The target is Mmwyl1_0539, a UPF0301 family protein from Marinomonas sp. Its binding site combines largely hydrophobic strands and helices with an adjoining charged loop.

Target sequence: MNAFFDSFKNHFLISMPHLDDPHFEHTVIYLCEHTKAGAMGIIINRPSNVDFTELADHLGIQIHSPRLSSEPIYTGGPVEAERGFILHTTDKVWSNTLRVTDEVSLSASLEALEDIAQGNGPDAFRITLGCAGWDAGQLEAEIANNDWLVCEADLDVLFHTPSDMQFTAATRVLGIDMTRLSPDIGHG

The starting binder is a 119-residue nanobody: EVQLVESGGGVVQPGGSLRLSCAASGFTFSDYGMSWVRQAPGKGPEWVSWIFFNGALTFYADSVKGRFTISRDNSKNTLYLQMNSLRPEDTALYYCATDKGFAGNFESSSQGTLVTVSS

Folding the sequences together gives this model.
Amino acid sequence: MNAFFDSFKNHFLISMPHLDDPHFEHTVIYLCEHTKAGAMGIIINRPSNVDFTELADHLGIQIHSPRLSSEPIYTGGPVEAERGFILHTTDKVWSNTLRVTDEVSLSASLEALEDIAQGNGPDAFRITLGCAGWDAGQLEAEIANNDWLVCEADLDVLFHTPSDMQFTAATRVLGIDMTRLSPDIGHG
Amino acid sequence: EVQLVESGGGVVQPGGSLRLSCAASGFTFSDYGMSWVRQAPGKGPEWVSWIFFNGALTFYADSVKGRFTISRDNSKNTLYLQMNSLRPEDTALYYCATDKGFAGNFESSSQGTLVTVSS
């Protein structure tokens, strides 16, 4: 039998209310890669206590764009928690840029951070520390268990929606209201 | 303790191929992303490639894209670098490491494996 591997690359994973992993409660994940070997994604709706100024100071980068001084750094997940990733539009390319789609790229270079700090960054971006990872078969099993709702990524949700609204906005892409999915009404 | 042992280096003519291996022990290899790093004579370390812990995602330096392929076999705790279409500028000491993301600093107590590309 041929394997029916349906990659969810460039999809959102939206945590269901009963997901039993505190790292992912109330999260939206952008899935950067999904193959038979496993998957990699980035939580997009979880800002950290670190902003761009603090990251730049740690890395010795000067900021020449005042709007960036309060730009948040996001917590992308529990895997590689100190490794930085930049989700961004494809109008800029650096040596460590992976094109996910015609519209979304993933970069991991200091050069990209330097260009952003100088005001020469991509049209839209999200800087994260850490990521989410799944071993072979793990994501498929979690989806089969209804741990995640899955939808194609929407660029406005990804890059232009405030983090505290991203969960609701992602569920609206599916046409559903997550507050109604598992009402526990306590009927005997 | 943590040990990383590289092998597969040698002398090869321009256009040739080599496959490097990195045997890992002393830690849970399958939990970590891994890099290949090289250091040419008289130069500082240059990051070459990186692979995610599950192998699903890879990155390459522009100088090696299309010629080198990073891979891993977590059942054997081994990282690989397939190097094709080798050039004299690929001559370097190659070693594997975990990296620190944006910082790019790489430290290894291993000796690495020497690749020499010359006619």

Numbering is sequential along each chain and follows no antibody scheme. All structures and outcomes here are computed predictions, not laboratory measurements. Each design modifies the best one so far, called the working design.

## Design 1: N54S

The binder's Asn54 hydrogen-bonds to the backbone of target Ala39 and Trp134. N54S is predicted to make the nanobody a far looser binder. No reliable pose emerges, perhaps because serine is too short to bridge those backbone groups.

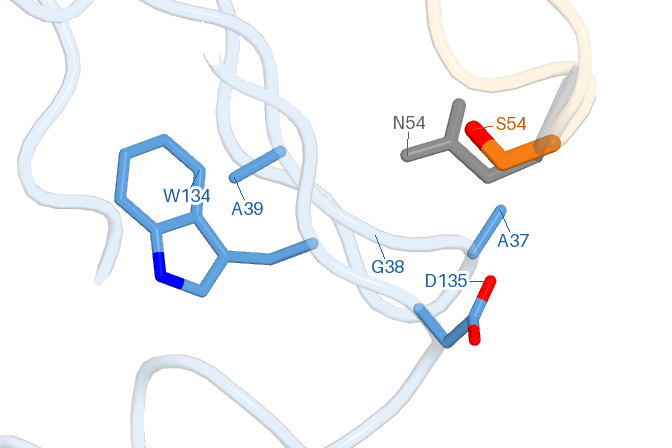
N54S near target Ala39 and Trp134, with the old side chain gray, the new one orange and target residues blue. Here and below, any dashes link polar atoms that lie close in one sampled model; only those that persist from model to model count as bonds in the text.

## Design 2: A103W

The binder's Ala103 has no consistent partner on the target. Calculations indicate that A103W is roughly neutral toward complex formation, and it is not kept. The tryptophan reaches the hydrophobic patch around target Phe85 and Leu110, while binder Phe102 loses Phe85, Ile86 and Ala108 there. The two rings probably compete for one surface.

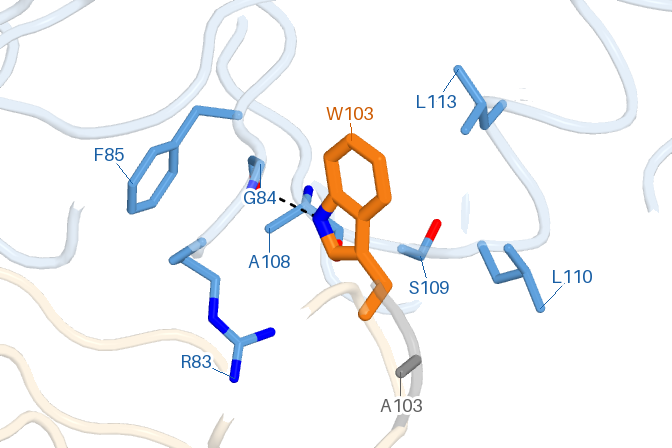
A103W beside target Phe85, Ala108 and Leu110.

## Design 3: N54L

N54L puts a similarly sized, nonpolar residue where asparagine bonds to target Ala39 and Trp134. Predicted affinity falls steeply. The binder cannot be placed with confidence, plausibly because leucine's side chain forms no hydrogen bonds.

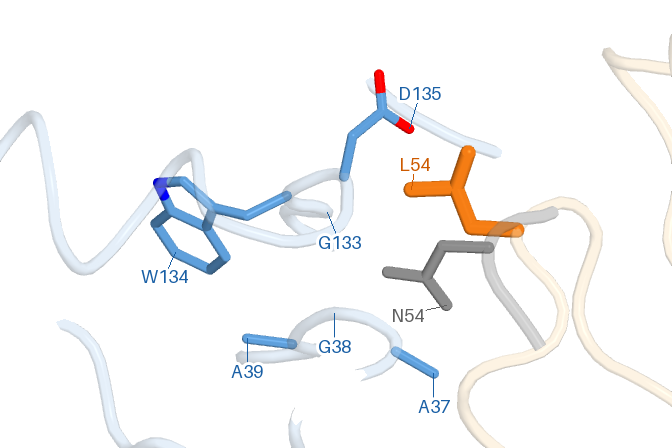
N54L near target Ala39, Gly133 and Trp134.

## Design 4: F53N and N54H

Binder Phe53 rests on target Val79 and Gly133, beside the hydrogen bonds of Asn54. When F53N and N54H enter the working design, modelled binding declines sharply. No convincing complex results. Lost packing and altered hydrogen-bond geometry could both contribute.

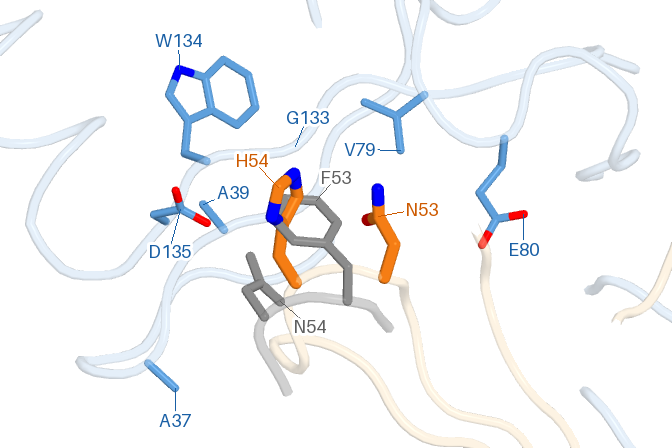
F53N and N54H with target Ala39, Val79 and Trp134.

## Design 5: G33R and G101Y

Binder Gly33 hydrogen-bonds through its backbone to target Glu80, and Gly101 grazes target Arg83. Under G33R and G101Y, computed binding is severely impaired. The pose is uncertain, and either large side chain might crowd the charged loop.

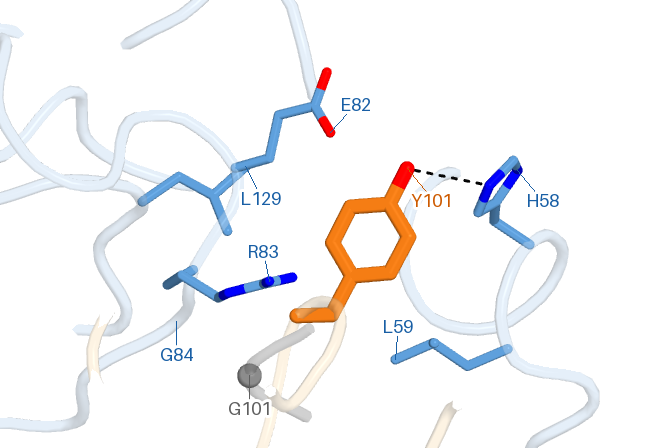
G101Y near target Leu59, Glu82 and Arg83.

## Design 6: N54L and F102V

Binder Asn54 bonds to the target backbone, while Phe102 sits in the patch containing target Phe85, Ile86, Leu110 and Leu113. The variant with N54L and F102V is expected to lose much of its affinity. It has no dependable pose. Since N54L alone is already very damaging, this says little about valine.

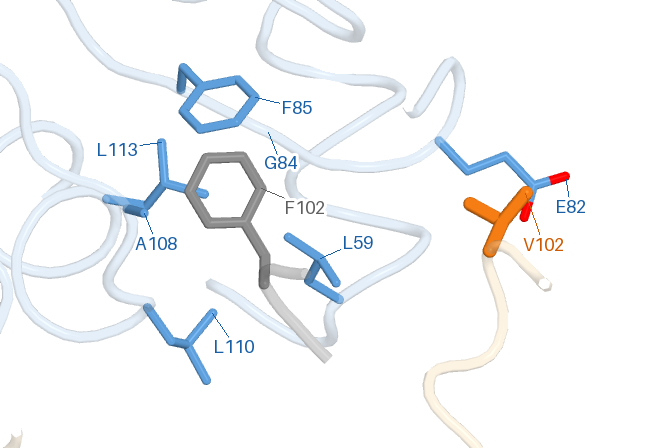
F102V laid onto the earlier design's pose, near target Phe85, Leu110 and Leu113.

## Design 7: G33L

G33L adds a side chain where the binder's backbone bonds to target Glu80. The prediction is a looser binder than the working design. Its placement is unresolved, as in the arginine-containing variant, suggesting that there is little room here.

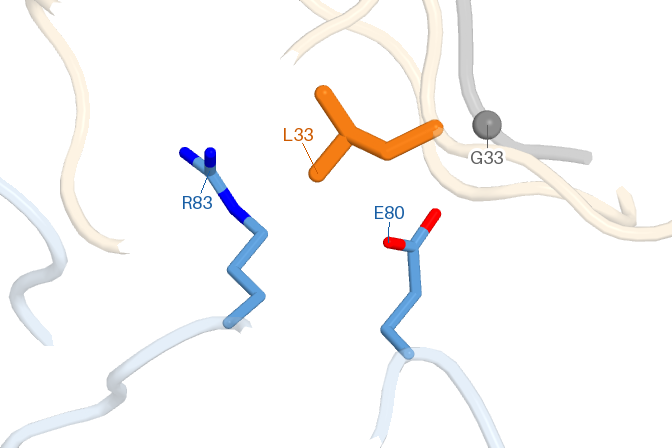
G33L beside target Glu80 and Arg83.

## Design 8: G101L

Binder Gly101 only brushes target Arg83. Calculations indicate that G101L disfavors complex formation. Leucine makes marginal contact with target Arg83 and Gly84, and binder Phe102 loses target Phe85. The extra bulk may disturb the binder's loop while offering little packing in return.

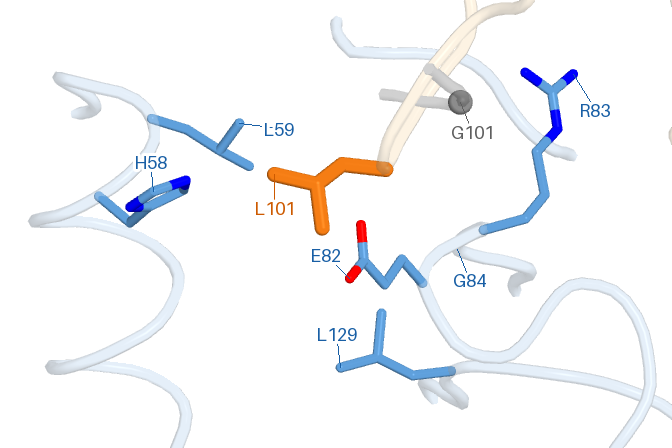
G101L near target Glu82, Arg83 and Gly84.

## Design 9: F53R and L57S

Binder Phe53 lies against target Val79 and Gly133, and Leu57 against target Met40 and Leu98. With F53R and L57S, predicted affinity falls. No pose is well supported. Polar replacements probably suit these nonpolar partners poorly, though their effects cannot be separated.

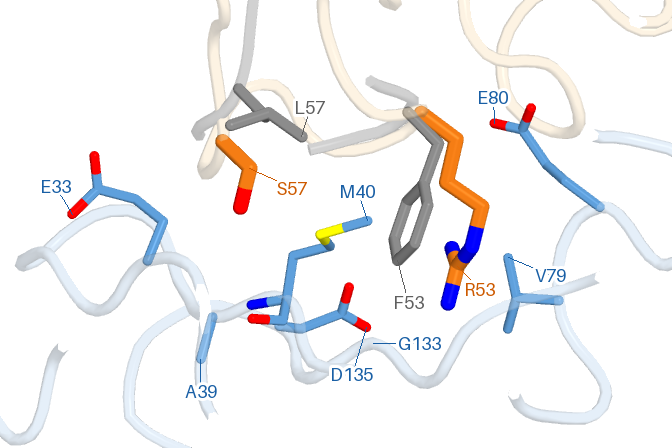
F53R and L57S with target Met40, Val79 and Gly133.

## Design 10: Y32N and F53Y

Binder Tyr32 skims target Glu80, and Phe53 covers target Val79 and Gly133. When Y32N and F53Y are introduced, modelled binding improves, and this becomes the working design.

Tyr53 keeps the ring's packing and adds hydrogen bonds to the backbone of target Gly133 and Trp134, while Asn32 remains peripheral. The new hydroxyl is a plausible explanation, but neither substitution is tested alone.

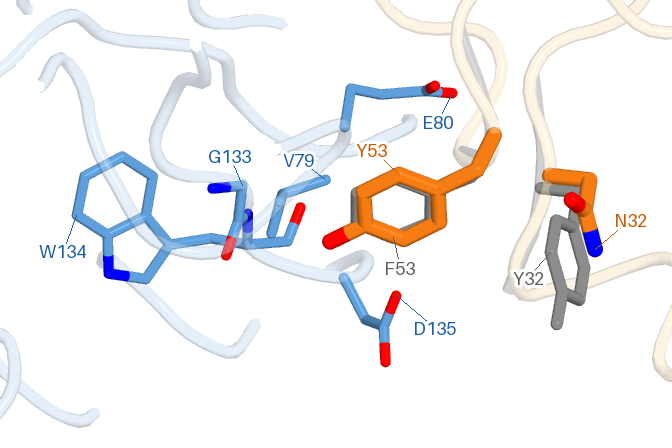
Y32N and F53Y with target Glu80, Gly133 and Trp134.

## Design 11: A103T and N105K

In the working design, Ala103 shares a backbone hydrogen bond with target Ala108, and Asn105 has no stable contact. Under A103T and N105K, predicted binding is improved, and both are carried forward.

Thr103 lightly touches target Leu59 and Leu110, and Lys105 finds no steady partner. Binder Phe102 gains target Leu59, but Gly101 loses a backbone bond to target Glu82. These contacts do not clearly explain the gain.

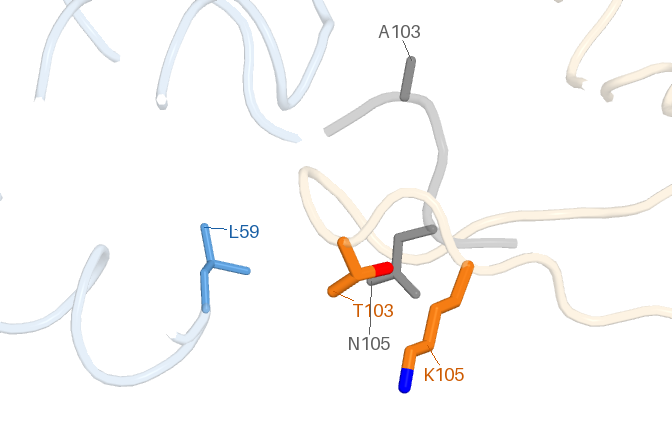
A103T and N105K with target Leu59, the old binder laid onto the new pose.

## Design 12: T103W

Binder Thr103 has only glancing contact with target Leu59 and Leu110. The T103W variant is expected to gain affinity, and it becomes the working design.

Trp103 packs against target Arg83, Asn96 and Ala108, and its backbone pairs with those of Ala108 and Leu110. Binder Gly101 also recovers its bond to target Glu82. Unlike in design 2, the tryptophan lies mostly outside the patch occupied by Phe102. In this altered background, the rings seem to complement each other.

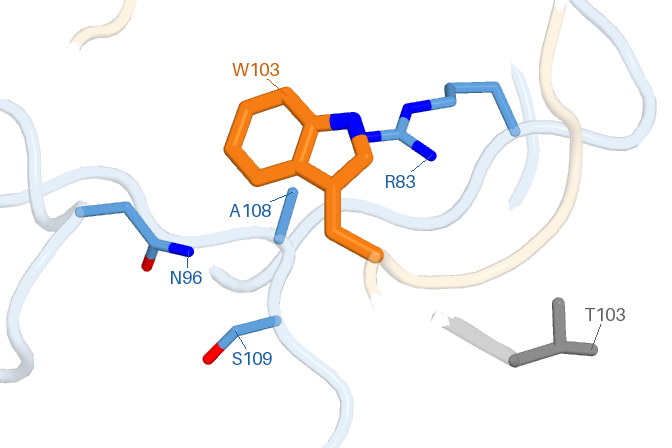
T103W with target Arg83, Asn96 and Ala108, the old binder laid onto the new pose.

## Design 13: F102L

Binder Phe102 now nestles among target residues including Leu55, Ile86, Leu110 and Leu113. F102L is predicted to make a looser binder. Leucine contacts target Leu59 and Glu82 instead, and the binder loses hydrogen bonds to target Ser95 and Thr97. The smaller side chain seems to fill the patch less well, at least in this background.

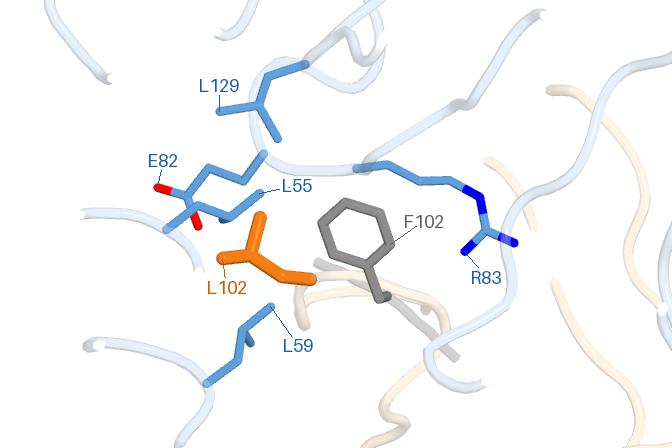
F102L with target Leu55, Leu59 and Glu82, the old binder laid onto the new pose.

## Design 14: L57A and F102L

Binder Leu57 touches target Glu33, Met40 and Leu98, while Phe102 occupies the hydrophobic patch. Calculations indicate that L57A with F102L is about neutral toward complex formation, so the working design stands.

Ala57 retains only Met40, and Leu102 meets target Leu55, Leu59, Glu82 and Leu129. Binder Tyr60 gains a backbone bond to target Asn96. Trimming position 57 may let the binder resettle and offset the cost of F102L.

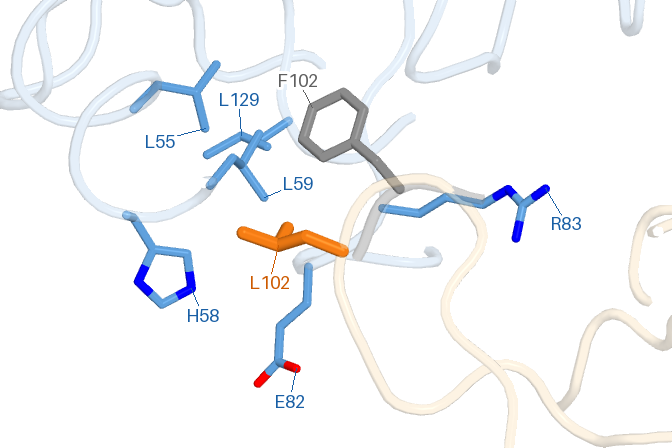
F102L with target Leu55, Leu59 and Leu129, the old binder laid onto the new pose.

## Design 15: F52W

Binder Phe52 fits against target Met40, Val79, Cys131 and Gly133. With F52W, computed affinity drops sharply. No credible pose remains, suggesting that this space cannot accommodate the larger ring.

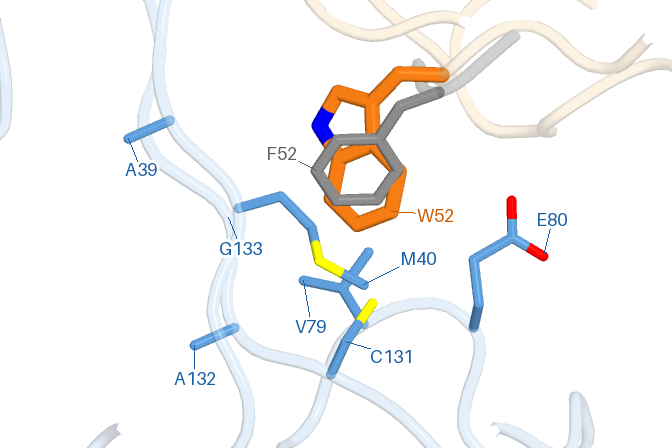
F52W among target Met40, Val79, Cys131 and Gly133.

## What the target wants

The best overall is design 12, which carries Y32N, F53Y, A103W and N105K relative to the start. It is predicted to bind far better than the starting nanobody, with moderate confidence in the modelled interface.

Final sequence: EVQLVESGGGVVQPGGSLRLSCAASGFTFSDNGMSWVRQAPGKGPEWVSWIFYNGALTFYADSVKGRFTISRDNSKNTLYLQMNSLRPEDTALYYCATDKGFWGKFESSSQGTLVTVSS

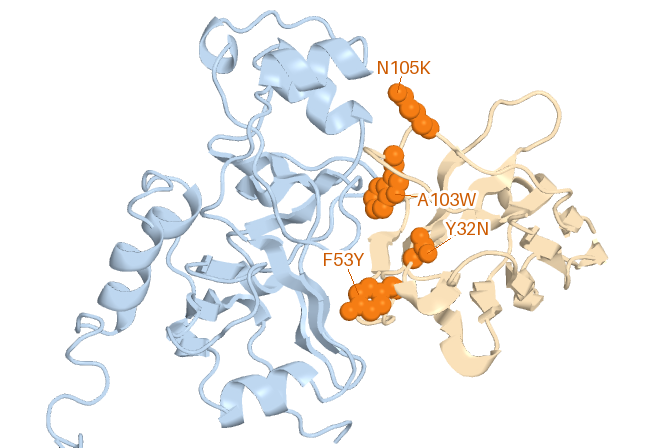
The final complex, with the target pale blue, the binder pale orange and side chains that differ from the start as orange spheres.

Around target Gly133 and Trp134, the predictions favor closely fitting rings and side chains that hydrogen-bond to the backbone, supplied by binder Phe52, Tyr53 and Asn54. At the hydrophobic patch they favor Phe102, with Trp103 alongside once the other substitutions are present. The target's charged loop is met by the backbones of binder Gly33 and Gly101, and by salt bridges from Asp99 to target Arg83 and Lys100 to target Glu82, though neither bridge is tested by substitution.

The predictions argue against replacing Asn54, adding bulk at either glycine, enlarging Phe52, or exchanging the packing residues at 53 and 57 for polar, nonaromatic ones together. Leucine at 102 is tolerated alongside alanine at 57, but is best avoided on its own.